# Reading an antibody interface on Rab-7B

The starting design is an antibody Fv, a pair of heavy-chain and light-chain variable domains, that sits on a mostly helical face of Ras-related protein Rab-7B from Dictyostelia. The structures and binding effects described here are all computed predictions, not measurements.

Target: MTKGRKIIKVVIIGEKSVGKTSILRRYVDKRFVTLKPTIGVDFVMVSENMVTLQLWDTSGQERFRSLEISYYRGADYCILVFDVTNEKTLYDLKLWRDDFIEKTEIRDPILFPFIILGNKIDDPNRVVTEKAAIQWCKDNIGGNLTYFDTSAKDNINIEQVFKHISNQCENQPQSNEIPPEQLISLTEKKSNQSSCC

Starting design: VH: QVQLVQSGAEVKKPGSSVKVSCKASGGSIYDFGVSWVRQAPGQGLEWMGGISLYFDRTNYAQKFQGRVTITADESTSTAYMELSSLRSEDTAVYYCARANLPSGGVLDIWGQGTMVTVSS VL: DIQMTQSPSTLSASVGDRVTITCRASRDIGKNLAWYQQKPGKAPKLLIYLASKLQSGVPSRFSGSGSGTEFTLTISSLQPDDFATYYCQQNYRYLQYTFGGGTKVEIK

Predicted starting complex, target first:
Amino acid sequence: MTKGRKIIKVVIIGEKSVGKTSILRRYVDKRFVTLKPTIGVDFVMVSENMVTLQLWDTSGQERFRSLEISYYRGADYCILVFDVTNEKTLYDLKLWRDDFIEKTEIRDPILFPFIILGNKIDDPNRVVTEKAAIQWCKDNIGGNLTYFDTSAKDNINIEQVFKHISNQCENQPQSNEIPPEQLISLTEKKSNQSSCC
Amino acid sequence: QVQLVQSGAEVKKPGSSVKVSCKASGGSIYDFGVSWVRQAPGQGLEWMGGISLYFDRTNYAQKFQGRVTITADESTSTAYMELSSLRSEDTAVYYCARANLPSGGVLDIWGQGTMVTVSS
Amino acid sequence: DIQMTQSPSTLSASVGDRVTITCRASRDIGKNLAWYQQKPGKAPKLLIYLASKLQSGVPSRFSGSGSGTEFTLTISSLQPDDFATYYCQQNYRYLQYTFGGGTKVEIK
Repeated sequence: MTKGRKIIKVVIIGEKSVGKTSILRRYVDKRFVTLKPTIGVDFVMVSENMVTLQLWDTSGQERFRSLEISYYRGADYCILVFDVTNEKTLYDLKLWRDDFIEKTEIRDPILFPFIILGNKIDDPNRVVTEKAAIQWCKDNIGGNLTYFDTSAKDNINIEQVFKHISNQCENQPQSNEIPPEQLISLTEKKSNQSSCC
Repeated sequence: QVQLVQSGAEVKKPGSSVKVSCKASGGSIYDFGVSWVRQAPGQGLEWMGGISLYFDRTNYAQKFQGRVTITADESTSTAYMELSSLRSEDTAVYYCARANLPSGGVLDIWGQGTMVTVSS
Repeated sequence: DIQMTQSPSTLSASVGDRVTITCRASRDIGKNLAWYQQKPGKAPKLLIYLASKLQSGVPSRFSGSGSGTEFTLTISSLQPDDFATYYCQQNYRYLQYTFGGGTKVEIK
């Protein structure tokens, strides 16, 4: 497999205990990852079709319900996760969206691709229906958003979320093509990472 | 249901400070944000700032930055707004209001208002 | 800060009239707009949230519309209880708000 695939940064945010890490762990299970998580590593690299997904797990960093800007910087997609058994975690998504927008300084959040996950649909104590969540998010989060019901426990829709991202990126005409190893080769090449491309 | 009850009217001299309280009943101030809004006689509403204990955030309108301090005490379920260096143009009714997150953060419950008069 | 421009500042109308008040945001706020009614000596009362949704207990003659930067509040048939001042307010980000200048609806 050749290096130089398009790298897509995806951040996964939401309230503590909604299952962010469980979703990530379910997706990477039985997959080859380029970087294994170690103490202090906040992301993994996963090859998906013609792109490489850089997935940032933010669990354990939700103190004060805000994240360091380095988690958000350069994100191409933002996954907002809530727990369908706890209505408050849905409403919290507006503040998580605000934190993301503020720290990334996105000029046009209406165009930014947010993905909403209603997690833990396997739980019989579900109180947020798919229809209610979609409507609330359209009204309060707004913009270019997609919704999935998910269950990390029962492996429902986990693959579909990340395949959706990879499919959207394959249909885009261009991107920055600076692979992770480009940083290593900076001493060998002009720094044409012309950051804008 | 949630109710917001504010401290009583105050008369202050120029250069002093005022601290208005807003006590929540029927719910915890930890669970919703509180905004402070003022209205000078015959004038419109001015958003001053707000606090969310849940997100540990306090925001101020640019006009009031440096003169207003908004705090909250979860144990008493009370929010406070302190405005310093008072001038005659600070004569106004000061409201607190709940910022209801399920409805997008709109101000759906208001305190009764606190008249602050600044005169020599 | 997101600027909110409300017009007209004053409006004279008769009972039964259709009244339209407009509000313009300096940037796209989606549907994050609320409308409030205020009567003299009273705190404001929420009428409309998310541009078009009626708050519980608000008469159906009130309606809101718009998204992005342009918004309207409409009273389909003005009643005596509706003579008041109306304010729009953007809530694009939580606890970072701005009010419009207000529209006083007076009896003609």

Numbering runs sequentially along each chain, not by an antibody scheme.

The heavy-chain CDR-H2 loop lies near target R65, D92 and L95, while CDR-H3 rests against target Y91 and K94 and reaches W136. The light-chain CDR-L3 follows the target helix from K94 to E102, with CDR-L1 touching target I110 and CDR-L2 meeting D139. Each round changes the parent, meaning the best design so far.

## Round 1

What does heavy-chain Y54R do in CDR-H2?

Result: Predicted binding is stronger, and the variant becomes the parent. The tyrosine hydrogen-bonded to target E15 and D92. Arginine gives up E15 and forms a salt bridge with D92, keeping a backbone hydrogen bond to target R65. It lies near the like-charged target K88, which now pairs with heavy-chain D31. Either new charge pair may contribute.

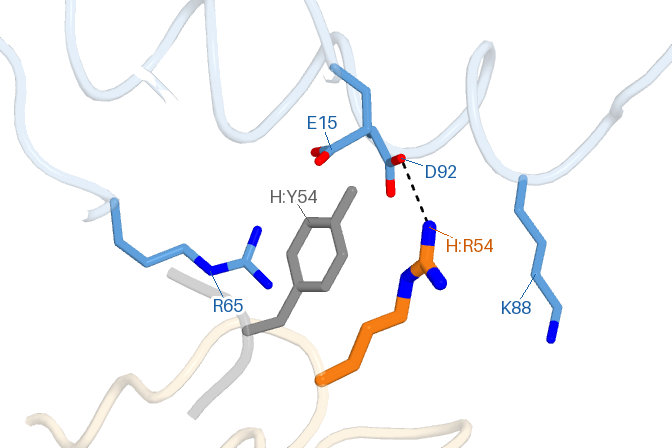
Heavy-chain Y54R beside target E15, R65, K88 and D92, with the old side chain gray, the new one orange and target residues blue. These views use one predicted model apiece and draw its polar contacts as dashes; some don't hold up in repeat predictions, and the text doesn't count them.

## Round 2

How does heavy-chain D31I fare in CDR-H1?

Result: Predicted binding is much weaker, so the parent stays. Isoleucine cannot replace the aspartate's salt bridge to target K88 and only grazes the lysine. Heavy-chain R57 gains a salt bridge to target E102, but this apparently cannot offset putting a nonpolar group beside a charge.

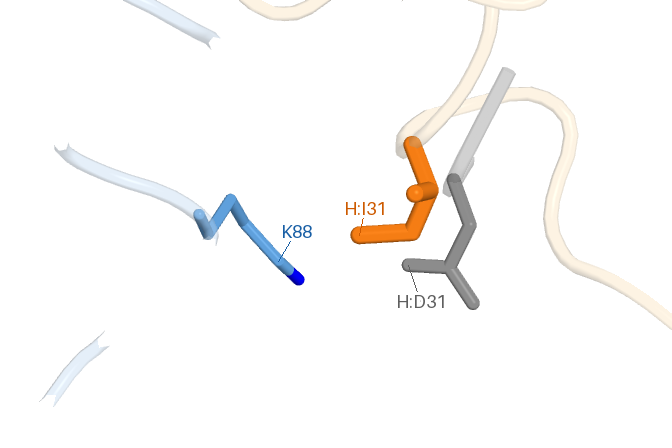
Heavy-chain D31I beside target K88.

## Round 3

What happens with heavy-chain L101G/P102G in CDR-H3 and light-chain G30S in CDR-L1?

Result: The changes are dropped, as predicted binding is far weaker. The variant has no reliable placement on the target. In the parent, both heavy-chain residues lie against target Y91, and the proline's backbone hydrogen-bonds to target W136; light-chain G30 has no lasting contact. Glycines would remove packing surface and loosen the loop, a plausible but unisolated cause.

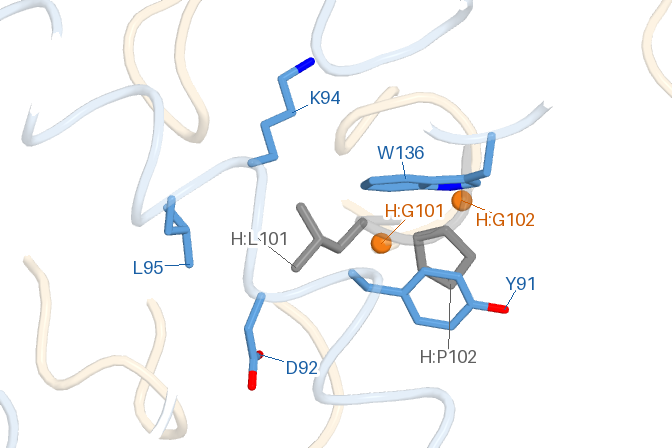
Heavy-chain L101G/P102G laid onto the parent's pose, with target Y91, K94, L95 and W136.

## Round 4

What follows from heavy-chain D56G/N100D together with light-chain Y92F?

Result: This combination has stronger predicted binding and is carried forward. Neither heavy-chain position touches the target steadily, before or after. In CDR-L3, light-chain F92 keeps the backbone hydrogen bond to target R97 and adds packing against P109 and I110. Losing the hydroxyl may suit those nonpolar neighbors, although indirect effects of the other changes could also matter.

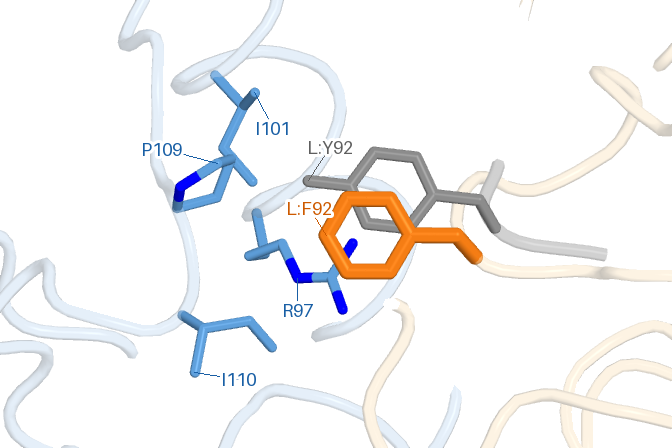
Light-chain Y92F among target R97, I101, P109 and I110.

## Round 5

How does the parent respond to heavy-chain R57Y/L101I with light-chain D28G?

Result: Predicted binding becomes much weaker, with no trustworthy pose, and the parent stands. Tyrosine cannot reproduce the salt bridge from heavy-chain R57 to target D99, and glycine removes the light-chain side chain resting on target I110. Isoleucine branches closer to the backbone than leucine, which might disturb packing on target Y91 and L95. These effects cannot be separated.

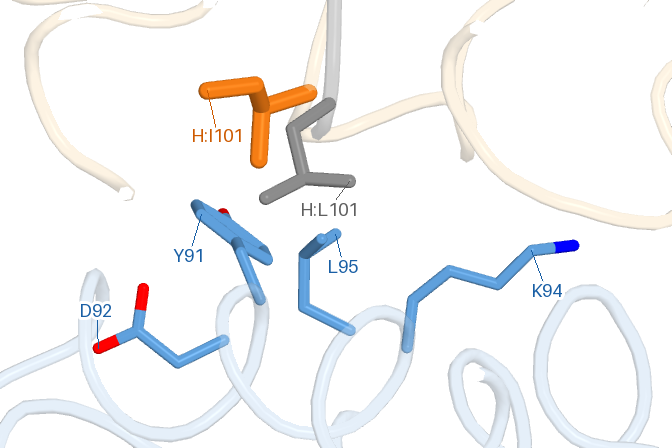
Heavy-chain L101I near target Y91, D92, K94 and L95.

## Round 6

What about heavy-chain I29V in CDR-H1 paired with light-chain Q96R in CDR-L3?

Result: Stronger predicted binding makes this the new parent. The contacts do not explain it: heavy-chain position 29 makes no steady contact, and light-chain R96 only brushes target E102, as the glutamine did. Attraction between opposite charges is one possibility.

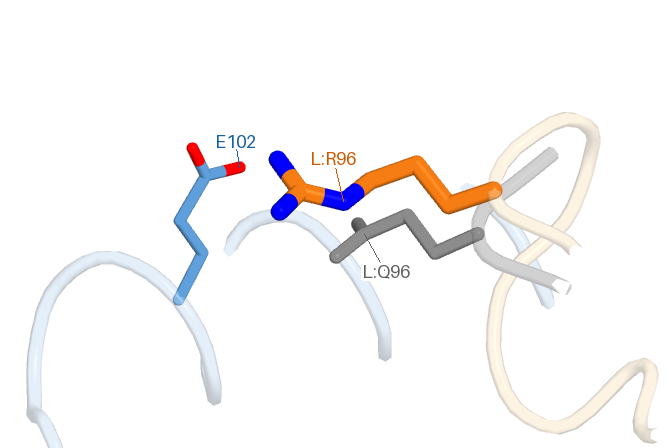
Light-chain Q96R near target E102.

## Round 7

Does heavy-chain R57K make a difference in CDR-H2?

Result: Predicted binding is about the same, and arginine is retained. In this parent it lightly touches target L95 and D99; lysine makes similarly faint contact with D99 and E102. Heavy-chain L101 also loses its packing on target K94. Either positive side chain seems acceptable near this acidic stretch.

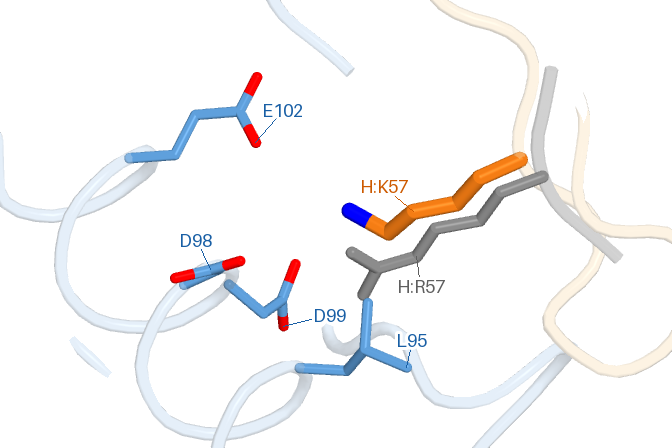
Heavy-chain R57K near target L95, D98, D99 and E102.

## Round 8

What comes of heavy-chain R57D/L101Y combined with light-chain D28V/N91L?

Result: Far weaker predicted binding leaves the parent in place. No dependable pose emerges, so any explanation is tentative. Heavy-chain D57 would bring negative charge toward target D99, and heavy-chain Y101 might crowd target Y91 and K94. The light-chain changes replace residues that packed on target I110 and made a backbone hydrogen bond with target K94.

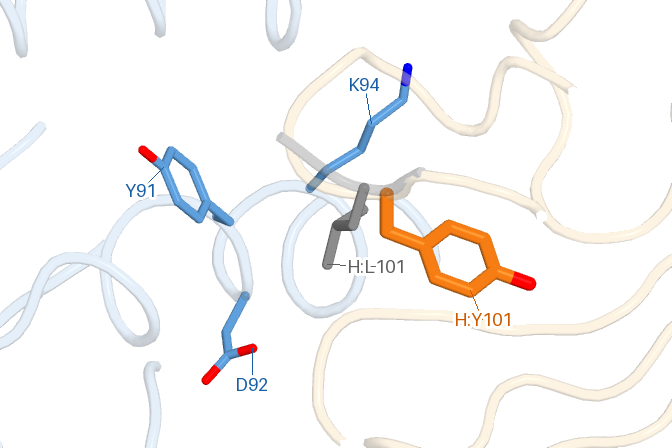
Heavy-chain L101Y laid onto the parent's pose, with target Y91, D92 and K94.

## Round 9

How do light-chain D28W/L50I/K53R/R93H, spread across that chain's CDRs, work together?

Result: Predicted binding is stronger, and the whole set enters the parent. Light-chain D28 sat near the like-charged target D108. Tryptophan removes that potential repulsion and extends the packing from target I110 to G142 and G143, where glycines leave room for a broad ring.

Light-chain I50 and R53 preserve the packing and salt bridge at target D139, which now also pairs with light-chain K31. Light-chain H93 trades a salt bridge to target E102 for a hydrogen bond to D98 and added packing on I101. Heavy-chain L101 loses its packing on target K94. No single change can take the credit.

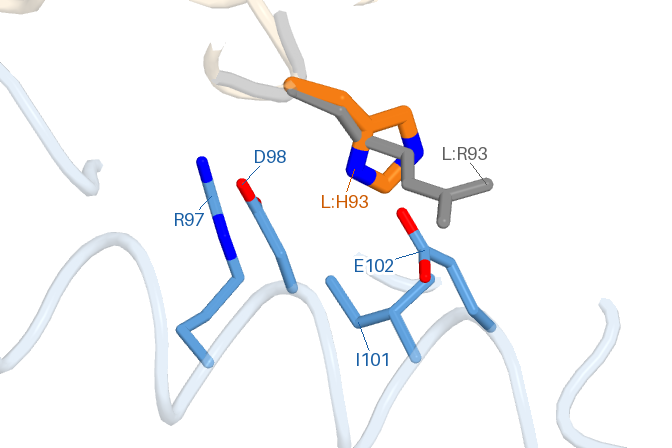
Light-chain R93H beside target R97, D98, I101 and E102.

## Round 10

What if light-chain H93R returns that position to arginine?

Result: There is little change in predicted binding, so histidine stays. Arginine restores the salt bridge to target E102 but loses the hydrogen bond to D98 and the packing on I101. The exchange looks even, suggesting that the previous round's gain came mainly from its other changes.

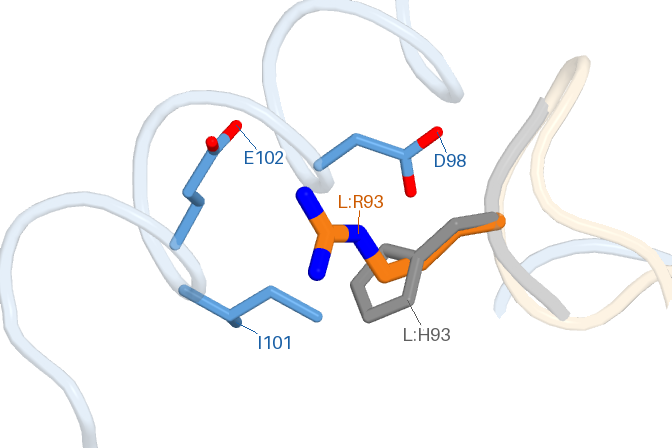
Light-chain H93R beside target D98, I101 and E102.

## Round 11

What is the effect of light-chain I50F/R53E/F92W/Y94L in CDR-L2 and CDR-L3?

Result: The set is discarded, with much weaker predicted binding. Light-chain E53 loses the salt bridge to target D139, and light-chain F50 shifts its packing from D139 to N140. Light-chain W92 leaves target I101 for P109 and G142, while light-chain L94 still lies against target L95. Heavy-chain L101 also loses its packing on target Y91. The charge reversal is a reasonable suspect, but it is not tested alone.

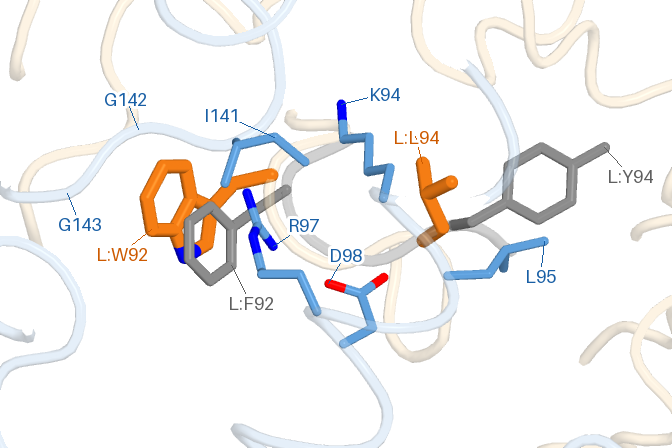
Light-chain F92W/Y94L with target K94, L95, R97, D98 and G142.

## Round 12

Where do heavy-chain R54E/L101N and light-chain I50K/N91E lead?

Result: Predicted binding is far weaker, the pose is uncertain, and the parent is kept. Heavy-chain E54 would face the like-charged target D92, while heavy-chain N101 puts a polar group where leucine packed on target Y91 and L95. The light-chain changes add charges beside target D139 and K94. Those look complementary, but any benefit is hidden in the combination.

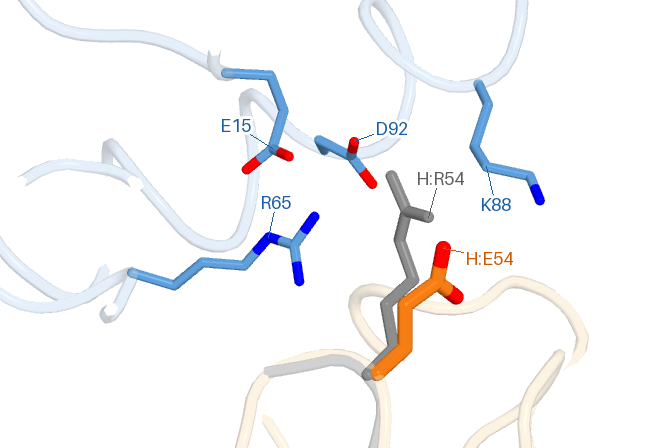
Heavy-chain R54E laid onto the parent's pose, with target E15, R65, K88 and D92.

## Round 13

How does heavy-chain F55L/L101D perform alongside light-chain F92Y?

Result: This variant shows much weaker predicted binding and is set aside. Heavy-chain F55 packed on target R65, D92 and L95; the smaller leucine only skims the last two. Heavy-chain D101 leaves target Y91 and L95 for a salt bridge with K88. Light-chain Y92 keeps target R97 but loses I101, and heavy-chain R57 loses its salt bridge to target D99. The new charge pair seems a poor return for these losses.

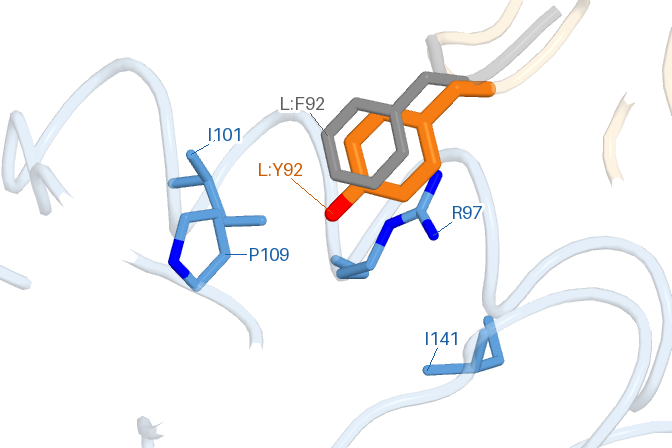
Light-chain F92Y among target R97, I101, P109 and I141.

## Round 14

What happens when heavy-chain P102G accompanies light-chain R96P?

Result: The parent stays, since predicted binding is much weaker and no reliable pose is found. Heavy-chain P102 may hold CDR-H3 in shape against target Y91 and W136, a role flexible glycine would fill poorly. Light-chain R96 forms a salt bridge with target E102 in this parent; proline removes the charge and constrains the backbone. Either change could be responsible.

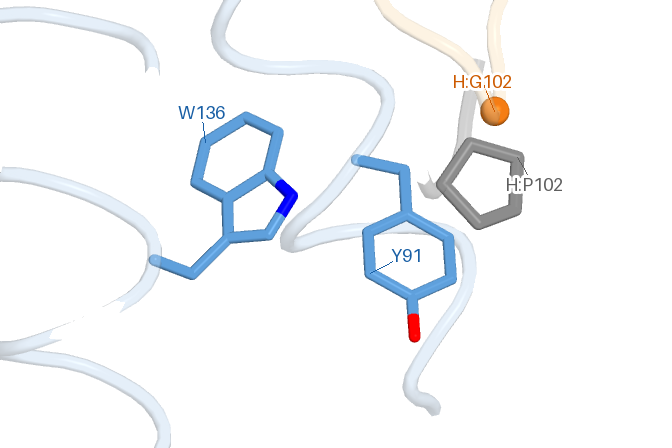
Heavy-chain P102G beside target Y91 and W136.

## Round 15

What does heavy-chain R54M do on its own?

Result: Predicted binding is essentially unchanged, and arginine remains. Methionine loses the salt bridge to target D92, but keeps the backbone hydrogen bond to R65, packs on K88 and avoids a like-charge encounter with R65. The salt bridge therefore looks dispensable. A long, flexible side chain may be what arginine and methionine both offer over tyrosine.

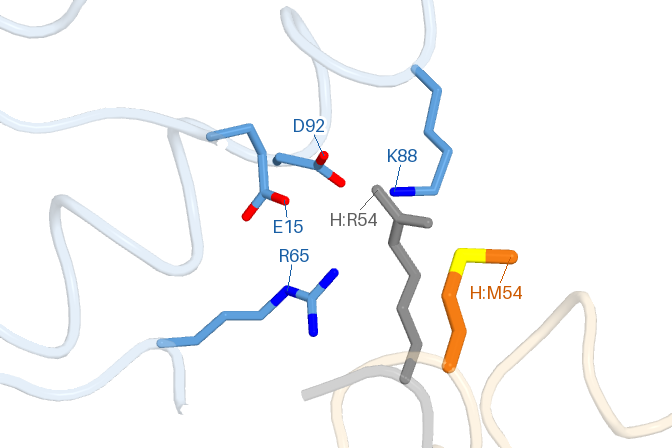
Heavy-chain R54M beside target E15, R65, K88 and D92.

## Round 16

How does light-chain H93K compare with the parent?

Result: Predicted binding holds about level, and the change is not adopted. Lysine keeps only the packing on target D98, losing histidine's hydrogen bond and its contacts with I101 and E102. Those extra contacts apparently add little.

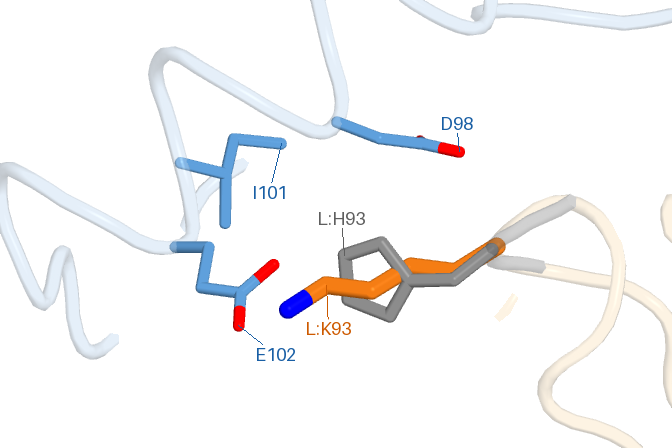
Light-chain H93K beside target D98, I101 and E102.

## What the predictions favor on Rab-7B

The best design comes from round 9, carrying heavy-chain I29V/Y54R/D56G/N100D and light-chain D28W/L50I/K53R/Y92F/R93H/Q96R. Its interface is modelled with confidence, and its predicted binding is much stronger than the starting design's.

Final design: VH: QVQLVQSGAEVKKPGSSVKVSCKASGGSVYDFGVSWVRQAPGQGLEWMGGISLRFGRTNYAQKFQGRVTITADESTSTAYMELSSLRSEDTAVYYCARADLPSGGVLDIWGQGTMVTVSS VL: DIQMTQSPSTLSASVGDRVTITCRASRWIGKNLAWYQQKPGKAPKLLIYIASRLQSGVPSRFSGSGSGTEFTLTISSLQPDDFATYYCQQNFHYLRYTFGGGTKVEIK

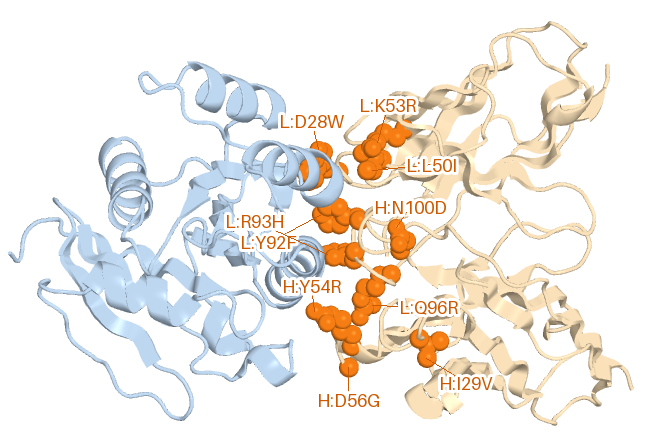
The whole final complex, with the target pale blue, the binder pale orange and side chains that differ from the start as orange spheres.

The predictions favor nonpolar packing around target Y91 and L95, supplied by heavy-chain F55, L101 and P102 and light-chain Y94. Hydrogen bonds involving the backbone reach target R65, K94, R97, D98, W136 and N140. Aromatic light-chain residues cover the neighboring surface, with F92 on target R97 and I101, and W28 on target I110, G142 and G143.

Around that packing, they favor positive side chains facing the target's acids: heavy-chain R57 at D99, light-chain R96 at E102, and light-chain K31 and R53 at D139. Heavy-chain position 31 prefers aspartate to isoleucine, although its salt bridge to target K88 is not a steady feature of the final model. Heavy-chain position 54 accepts arginine or methionine, heavy-chain 57 arginine or lysine, and light-chain 93 histidine, arginine or lysine.

The predictions argue against replacing heavy-chain L101 or P102 and against placing acids opposite target D92, D99 or D139. These warnings rest on combined changes, so they mark risks without proving any one substitution harmful.